The nanobody covered a patch of a DUF7691 family protein from Planctomycetia where three separate stretches of chain met: a strand running into a loop and helix near the N-terminus, a helix end in the middle of the sequence, and another helix end near the C-terminus. The sequence used may be a single domain of that protein. The structures described here were predictions, and every verdict on binding was computed from them rather than measured.

Target sequence: MSYCHMFYGVDLDRLKAVFGSRDKRFLANVLQAQSQALRDNDDFFENIGAPGELPSSEVALGAIVAGAISHGKAAAPVYGYVLKILCEHLGEMIDGDVAAVRDHPYRSQLIASGPPLPIPCTGEDFPEIGHLSLADIPAEIQRIDAAPRRATRNFSLTLLSWLTKGVLGRQMSNEEASEDMDAYREVLKEALEQGVSIVSFRH

Starting nanobody (VHH, 117 residues): QVQLVESGGGLVQAGGSLRLSCAASGITSPFHVMAWYRQDPGKQRALVARIYVVGSARYDDSVKGRFTISRDNAKNTVHLQMNSLKPEDTAVYYCNARLLGDKEEYWGQGTQVTVSS

Predicted starting complex, target first:
Amino acid sequence: MSYCHMFYGVDLDRLKAVFGSRDKRFLANVLQAQSQALRDNDDFFENIGAPGELPSSEVALGAIVAGAISHGKAAAPVYGYVLKILCEHLGEMIDGDVAAVRDHPYRSQLIASGPPLPIPCTGEDFPEIGHLSLADIPAEIQRIDAAPRRATRNFSLTLLSWLTKGVLGRQMSNEEASEDMDAYREVLKEALEQGVSIVSFRH
Amino acid sequence: QVQLVESGGGLVQAGGSLRLSCAASGITSPFHVMAWYRQDPGKQRALVARIYVVGSARYDDSVKGRFTISRDNAKNTVHLQMNSLKPEDTAVYYCNARLLGDKEEYWGQGTQVTVSS
Repeated sequence: MSYCHMFYGVDLDRLKAVFGSRDKRFLANVLQAQSQALRDNDDFFENIGAPGELPSSEVALGAIVAGAISHGKAAAPVYGYVLKILCEHLGEMIDGDVAAVRDHPYRSQLIASGPPLPIPCTGEDFPEIGHLSLADIPAEIQRIDAAPRRATRNFSLTLLSWLTKGVLGRQMSNEEASEDMDAYREVLKEALEQGVSIVSFRH
Repeated sequence: QVQLVESGGGLVQAGGSLRLSCAASGITSPFHVMAWYRQDPGKQRALVARIYVVGSARYDDSVKGRFTISRDNAKNTVHLQMNSLKPEDTAVYYCNARLLGDKEEYWGQGTQVTVSS
């Protein structure tokens, strides 16, 4: 299975301010402007047989705005996609040709930061969410430039991935690892040029 | 409600200079990106230059070194300093702007630039 790695340029302060804002006008605006995306998200979870006790996208969005999230980790996928819809509403996707492979050779500070809002999350699995402030982008570029350009696997992560998922992803070649790092670097450069922070989704 | 108004176009001899200006009204937030496009008769509008809110700028290859885009975020204005003008620069120039996350672009009415040989 191949995963998709998507990057959104956003104003992180604006995004963080949504949580607990109780801004009814903003909520109504998002519900209207993103109504199809919210319905598509709900249809996706129904079609894959997700548990019937998961919140709808509208309920999750409302909980974010109200600052009253009571759902546990089982709701993390719903909240992850709602966060993605918020990023689409408040910001823009940054085009990048970054392949997502389970055993990615480089872990960025973007991924290690986790979601920018206090939403339920499952850690590294689904969806894997990260963020990186505009101020930190130059340092991340330096880390990428210093990183090896070959496929590298941590033994513990490889063993855990094998034991817990039941299906190993395709091992990345050195050429593919180098191309992914170059593509990621170009996403970072584009965000820096535009003057935006990044929220990322690997799913 | 958002309105973009261009000025500064006109007739100039080859080798001369013009400064295009565009002022935005009806909005208080700075635009994420402001830009100048040109349109030749019978063609689609083509990007000449763009500038992001942080001041980063990009240029079409044909104008690099001759044109300079700048902006004033406090006034929500963008300028295009056009130097070393050539007859090929003759076109209608349009101001363009967009907010971060906004799917709709805003356009001015255009200003004619004519460069005589």

Residues are numbered sequentially along each chain, not by an antibody scheme. In the starting model, the binder's CDR1 and CDR2 faced the target's helical E190, E193 and Q194 and the loop residue G195. CDR3 reached target V10 on the strand and G91, E92 and V196 in loops. A script chose the edits, all on the binder, and each candidate was built from and compared with the baseline, the best design up to that point.

The first candidate was Y52V/R58V, both in CDR2. Y52 had packed against target Q194, while R58 had formed salt bridges with target E190 and E193. The interaction made by this variant was predicted to lose much of its strength against the baseline. No reliable binding pose emerged. Valine has neither the broad face of tyrosine nor the reach and charge of arginine, so either loss could have been responsible.

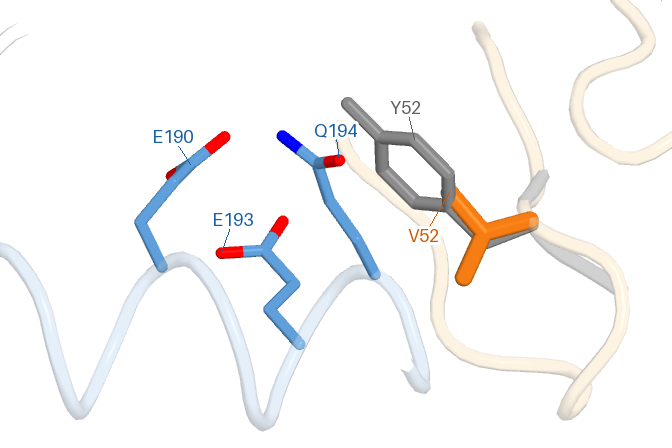
Y52V laid onto the earlier design's pose near target E190, E193 and Q194, with the old side chain gray, the new one orange and target residues blue, as in all the close-ups. Dashes in these pictures mark polar contacts in a single prediction; the text counts only contacts that most of the models share.

The next candidate, V54P, changed a CDR2 valine that rested on target G195. Its computed affinity fell far below that of the baseline. The model could not place the binder with confidence, leaving no contacts to explain the result. Proline restricts the backbone, and the loop may have accommodated that poorly in this sequence. The starting design remained the baseline.

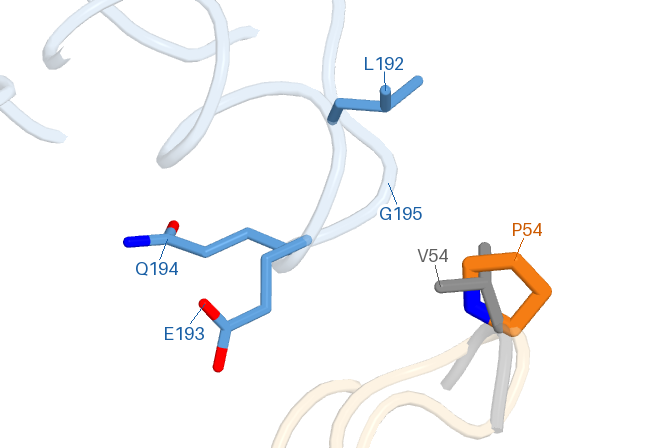
V54P laid onto the earlier design's pose, with target L192, E193, Q194 and G195.

R58Y/R98G replaced two arginines: R58, paired with target E190 and E193, and R98 in CDR3, paired with target E92. Versus the baseline, this variant was predicted to be much the weaker binder. Its pose was too uncertain to interpret. Removing positive charge from opposite both acidic sites was a plausible cause, although the cost could not be divided between the edits.

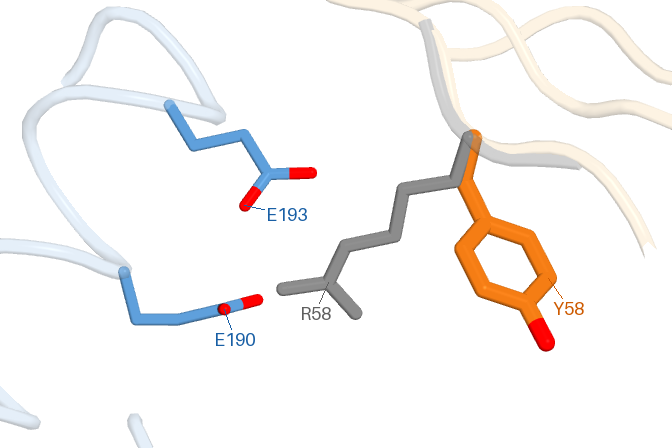
R58Y laid onto the earlier design's pose, with target E190 and E193.

H32F/E105G combined edits in CDR1 and CDR3. H32 had hydrogen-bonded to target Q194 and packed against it, whereas E105 had no consistent contact with the target. The modelled interaction gained strength over the baseline. F32 gave up the hydrogen bond but packed on both Q194 and V196, and G105 stayed out of contact. The larger, nonpolar ring may have suited the neighboring valine, while removing a glutamate may have eased repulsion from an acidic surface. Neither edit could be credited alone, and both were carried into the new baseline.

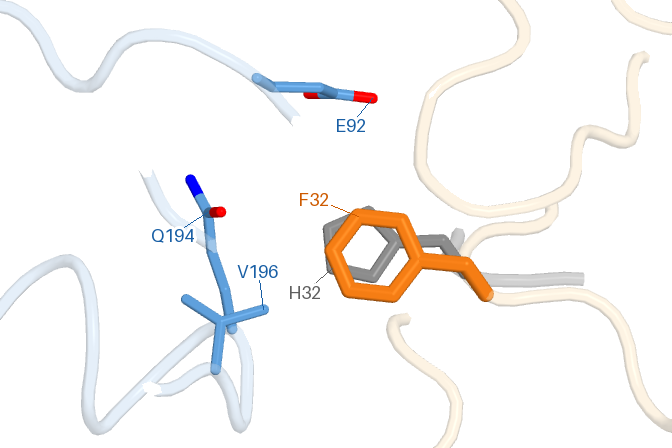
H32F with target E92, Q194 and V196.

In S56A/G101P, the CDR2 serine had packed on target E193 and hydrogen-bonded to its backbone. The CDR3 glycine had only grazed target H89, L90, G91 and E92. Predicted affinity dropped sharply relative to the baseline, and no convincing complex was found. Alanine lacks the serine hydroxyl, and proline cannot take many of the backbone shapes open to glycine. Either change might have disturbed the fit.

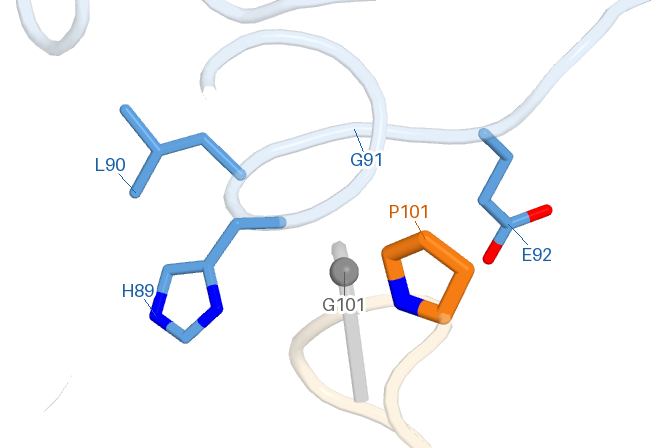
G101P laid onto the earlier design's pose, with target H89, L90, G91 and E92.

Y52N changed only the tyrosine that lay against target Q194. Compared with the baseline, the variant was expected to bind far more weakly. The prediction did not settle on a pose. As a single edit, it showed that position 52 mattered in its own right, probably because a short amide could not replace the packing surface of the aromatic ring.

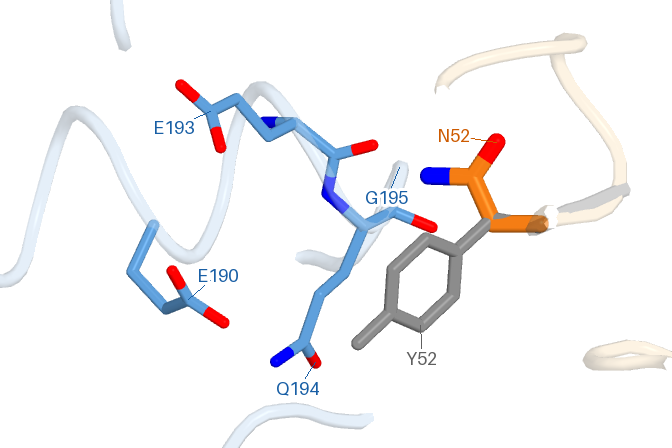
Y52N laid onto the earlier design's pose, with target E190, E193, Q194 and G195.

L100M altered the CDR3 leucine that sat among target V10, G91, E92 and V196. The interaction was predicted to lose strength against the baseline. Methionine still packed on V10, G91 and V196, and it touched D11 instead of E92. With the hydrophobic contacts preserved, the explanation may have been shape, since branched leucine could fill this site more snugly than a slender, flexible methionine. L100 was retained.

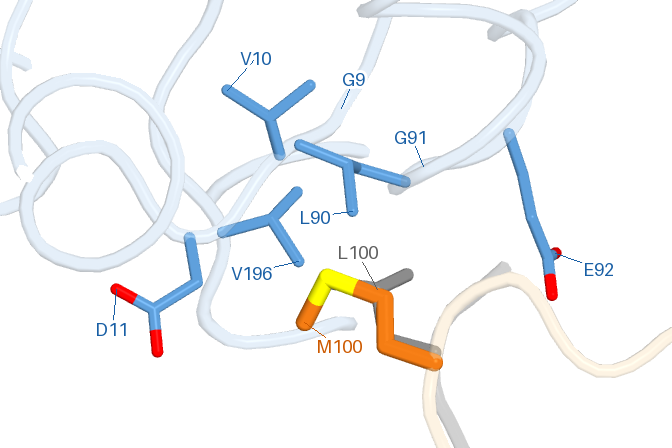
L100M with target G9, V10, D11, L90, G91, E92 and V196.

The candidate F32N/G101T changed the ring that packed on target Q194 and V196, together with the glycine that brushed the target from H89 to E92. Its computed affinity was far lower than the baseline's. No trustworthy pose was obtained. Asparagine offered less nonpolar surface, and threonine added a branched side chain where there had been little separation from the target. Lost packing and a crowded loop were both possible causes.

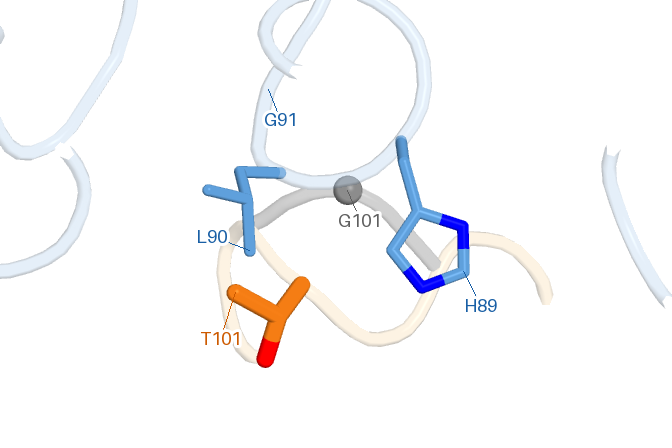
G101T with target H89, L90 and G91.

L100E returned to the leucine in contact with target V10, G91, E92 and V196. Versus the baseline, this variant was predicted to be by far the weaker binder. The glutamate hydrogen-bonded to the backbone of target D11, but it lost the leucine's packing and brought its negative charge close to that of D11. The new bond apparently could not make up for like-charge repulsion and the loss of contact with the two valines.

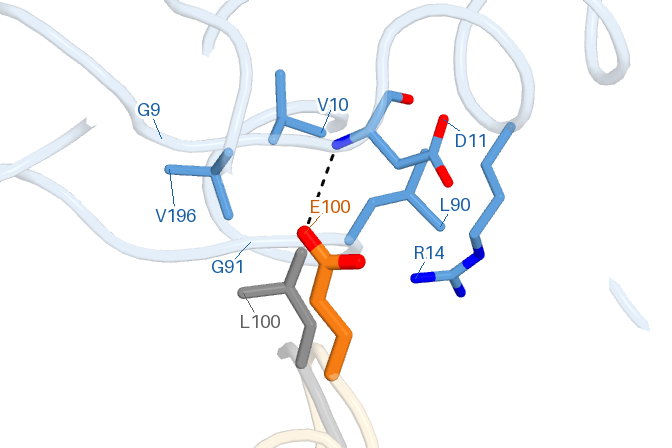
L100E with target G9, V10, D11, R14, L90, G91 and V196.

R98Q edited the CDR3 arginine that formed a salt bridge with target E92. The modelled interaction lost a great deal of strength against the baseline. Q98 made no lasting contact with the target, and binder L100 also stopped packing on E92. Glutamine is polar but shorter and uncharged, which suggested that this position needed a positive group able to reach the glutamate.

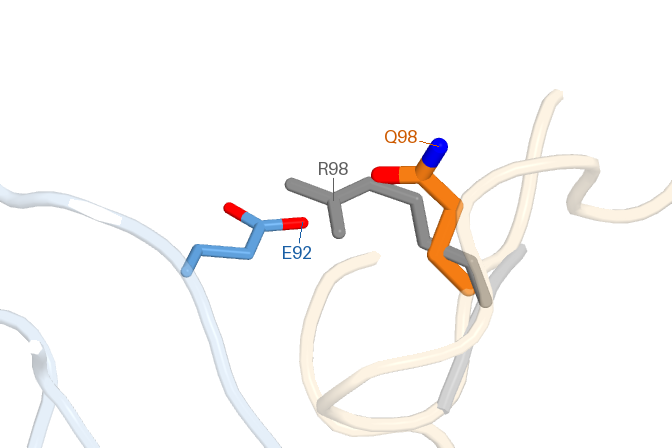
R98Q with target E92.

V53K/R58K made two edits in CDR2. V53 had no regular contact with the target, and R58 bridged to target E190 and E193. Predicted affinity rose relative to the baseline. K58 kept both salt bridges and K53 made no persistent contact, so the contacts did not explain the gain. The added positive charge may have attracted the acidic surface from a distance, but the edits were not tested separately. Both joined H32F/E105G in the baseline.

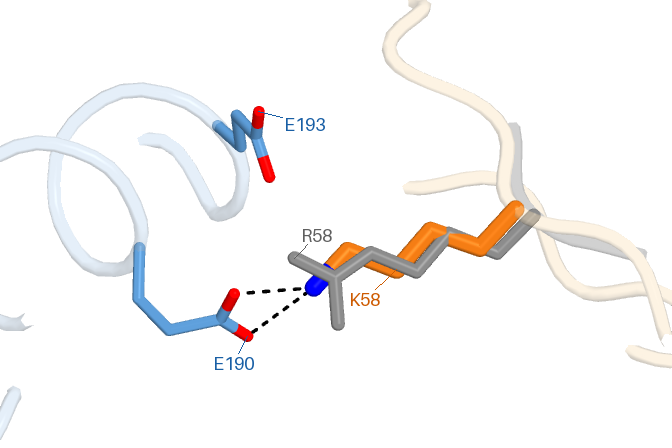
R58K with target E190 and E193.

Y52L/K103R changed the tyrosine on target Q194 and a CDR3 lysine that both formed a salt bridge with target E88 and hydrogen-bonded to its backbone. Against the baseline, the variant was expected to be a much weaker binder. The model gave no dependable placement. Another replacement of Y52 had gone badly, consistent with a need for its ring, though arginine's bulkier tip might also have fitted poorly at E88.

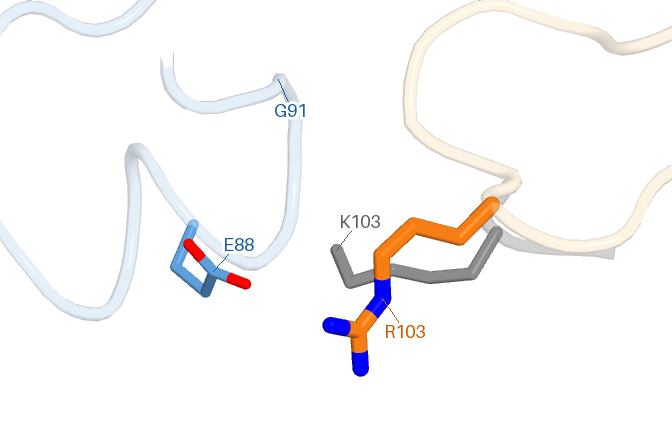
K103R laid onto the earlier design's pose, with target E88 and G91.

V54P was then applied to the current baseline, in which the valine still rested on target G195. The interaction was predicted to gain strength. P54 packed on Q194 as well as G195. Elsewhere, binder S56 lost its hydrogen bond to the E193 backbone, K58 lost its salt bridge to E193, and L100 no longer packed on E92. A stiffer loop seated against the helix end may have outweighed those losses. The same edit had fared very badly on the starting design, so its effect evidently depended on the edits acquired since, although which of them mattered was unclear. P54 was carried forward.

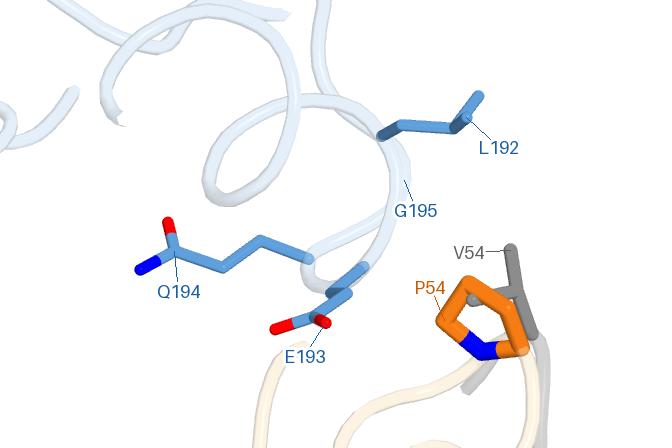
V54P with target L192, E193, Q194 and G195.

R98N/L100R changed two CDR3 residues. R98 had paired with target E92, while L100 had packed on target V10, D11, G91 and V196 and hydrogen-bonded through its own backbone to target R14. Computed affinity decreased greatly relative to the baseline, and the pose was left unresolved. The pair removed the charge facing E92 and put a charged group into a largely nonpolar site near R14. Earlier single edits at both positions suggested that either could have been costly.

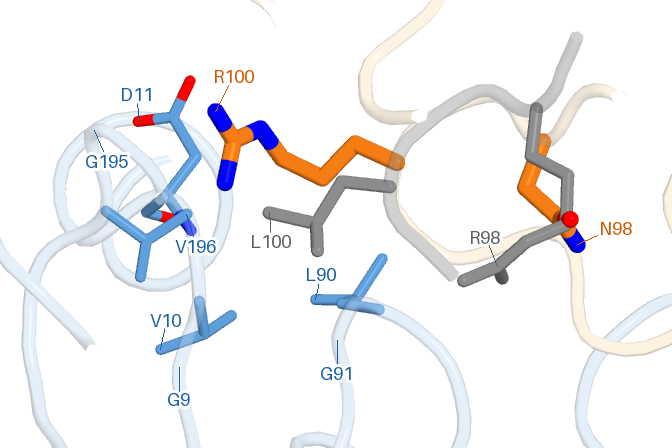
L100R and R98N with target G9, V10, D11, L90, G91, G195 and V196.

F32D replaced the CDR1 ring lying on target Q194 and V196. Versus the baseline, the variant was predicted to be the weaker binder. D32 formed a salt bridge with target R14 but lost the ring's packing, and binder K53 now lay close to the like charge of R14. In CDR3, L100 exchanged its contact with D11 for one with E92, and K103 lost its hydrogen bond to the E88 backbone. The new ion pair seemingly did not repay these changes, and F32 stayed.

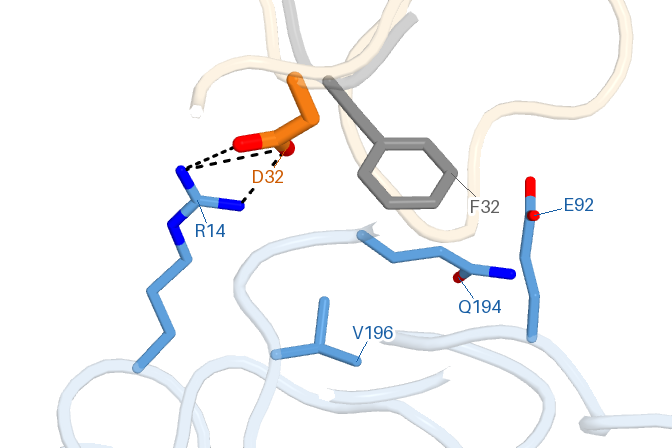
F32D with target R14, E92, Q194 and V196.

F32L put a leucine in place of the same ring on target Q194 and V196. The modelled interaction lost strength against the baseline. L32 still packed on Q194 but no longer reached V196. Binder L100 regained contact with E92 and the G101 backbone hydrogen-bonded to that residue, while K103 lost its hydrogen bond to the G91 backbone. Hydrophobicity alone appeared insufficient here, probably because the ring was needed to span Q194 and V196. The edit was not kept.

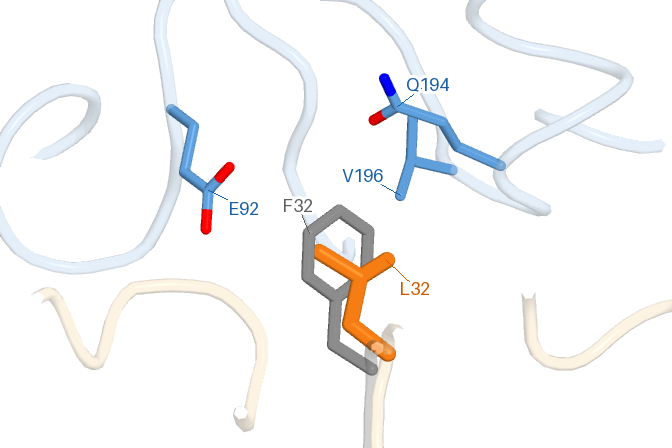
F32L with target E92, Q194 and V196.

The best design overall was therefore H32F/V53K/V54P/R58K/E105G. It was predicted to bind far better than the starting nanobody, and its interface was modelled with confidence.

Final sequence: QVQLVESGGGLVQAGGSLRLSCAASGITSPFFVMAWYRQDPGKQRALVARIYKPGSAKYDDSVKGRFTISRDNAKNTVHLQMNSLKPEDTAVYYCNARLLGDKEGYWGQGTQVTVSS

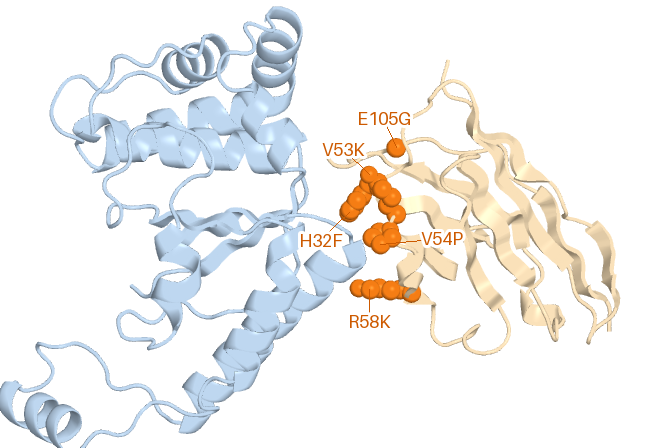
The whole final complex, with the target pale blue, the binder pale orange and the side chains that differ from the start shown as orange spheres.

The predictions favored a binder that combined close packing around target Q194 and V196 with positive charge facing the nearby glutamates. The packing came from phenylalanine at binder position 32 across Q194 and V196, tyrosine at 52 on Q194, and leucine at 100 against V10, D11, G91 and V196, with its backbone bonded to R14. Proline at 54 helped on Q194 and G195, but only once the other edits were present. The charge came from arginine at 98 opposite E92, supported by a single edit, and lysine at 58 opposite E190, where arginine also made the salt bridge. S56 on E193, G101, and K103 on the E88 and G91 backbones are reasonable to keep, though they were only ever changed in pairs, and the separate value of K53 and G105 likewise remained unknown. The predictions argued against replacing the rings at 32 and 52 with smaller side chains, neutralizing 98, or putting methionine or a charge at 100. They also gave no support to trading the packing at 32 or 100 for a new salt bridge or hydrogen bond.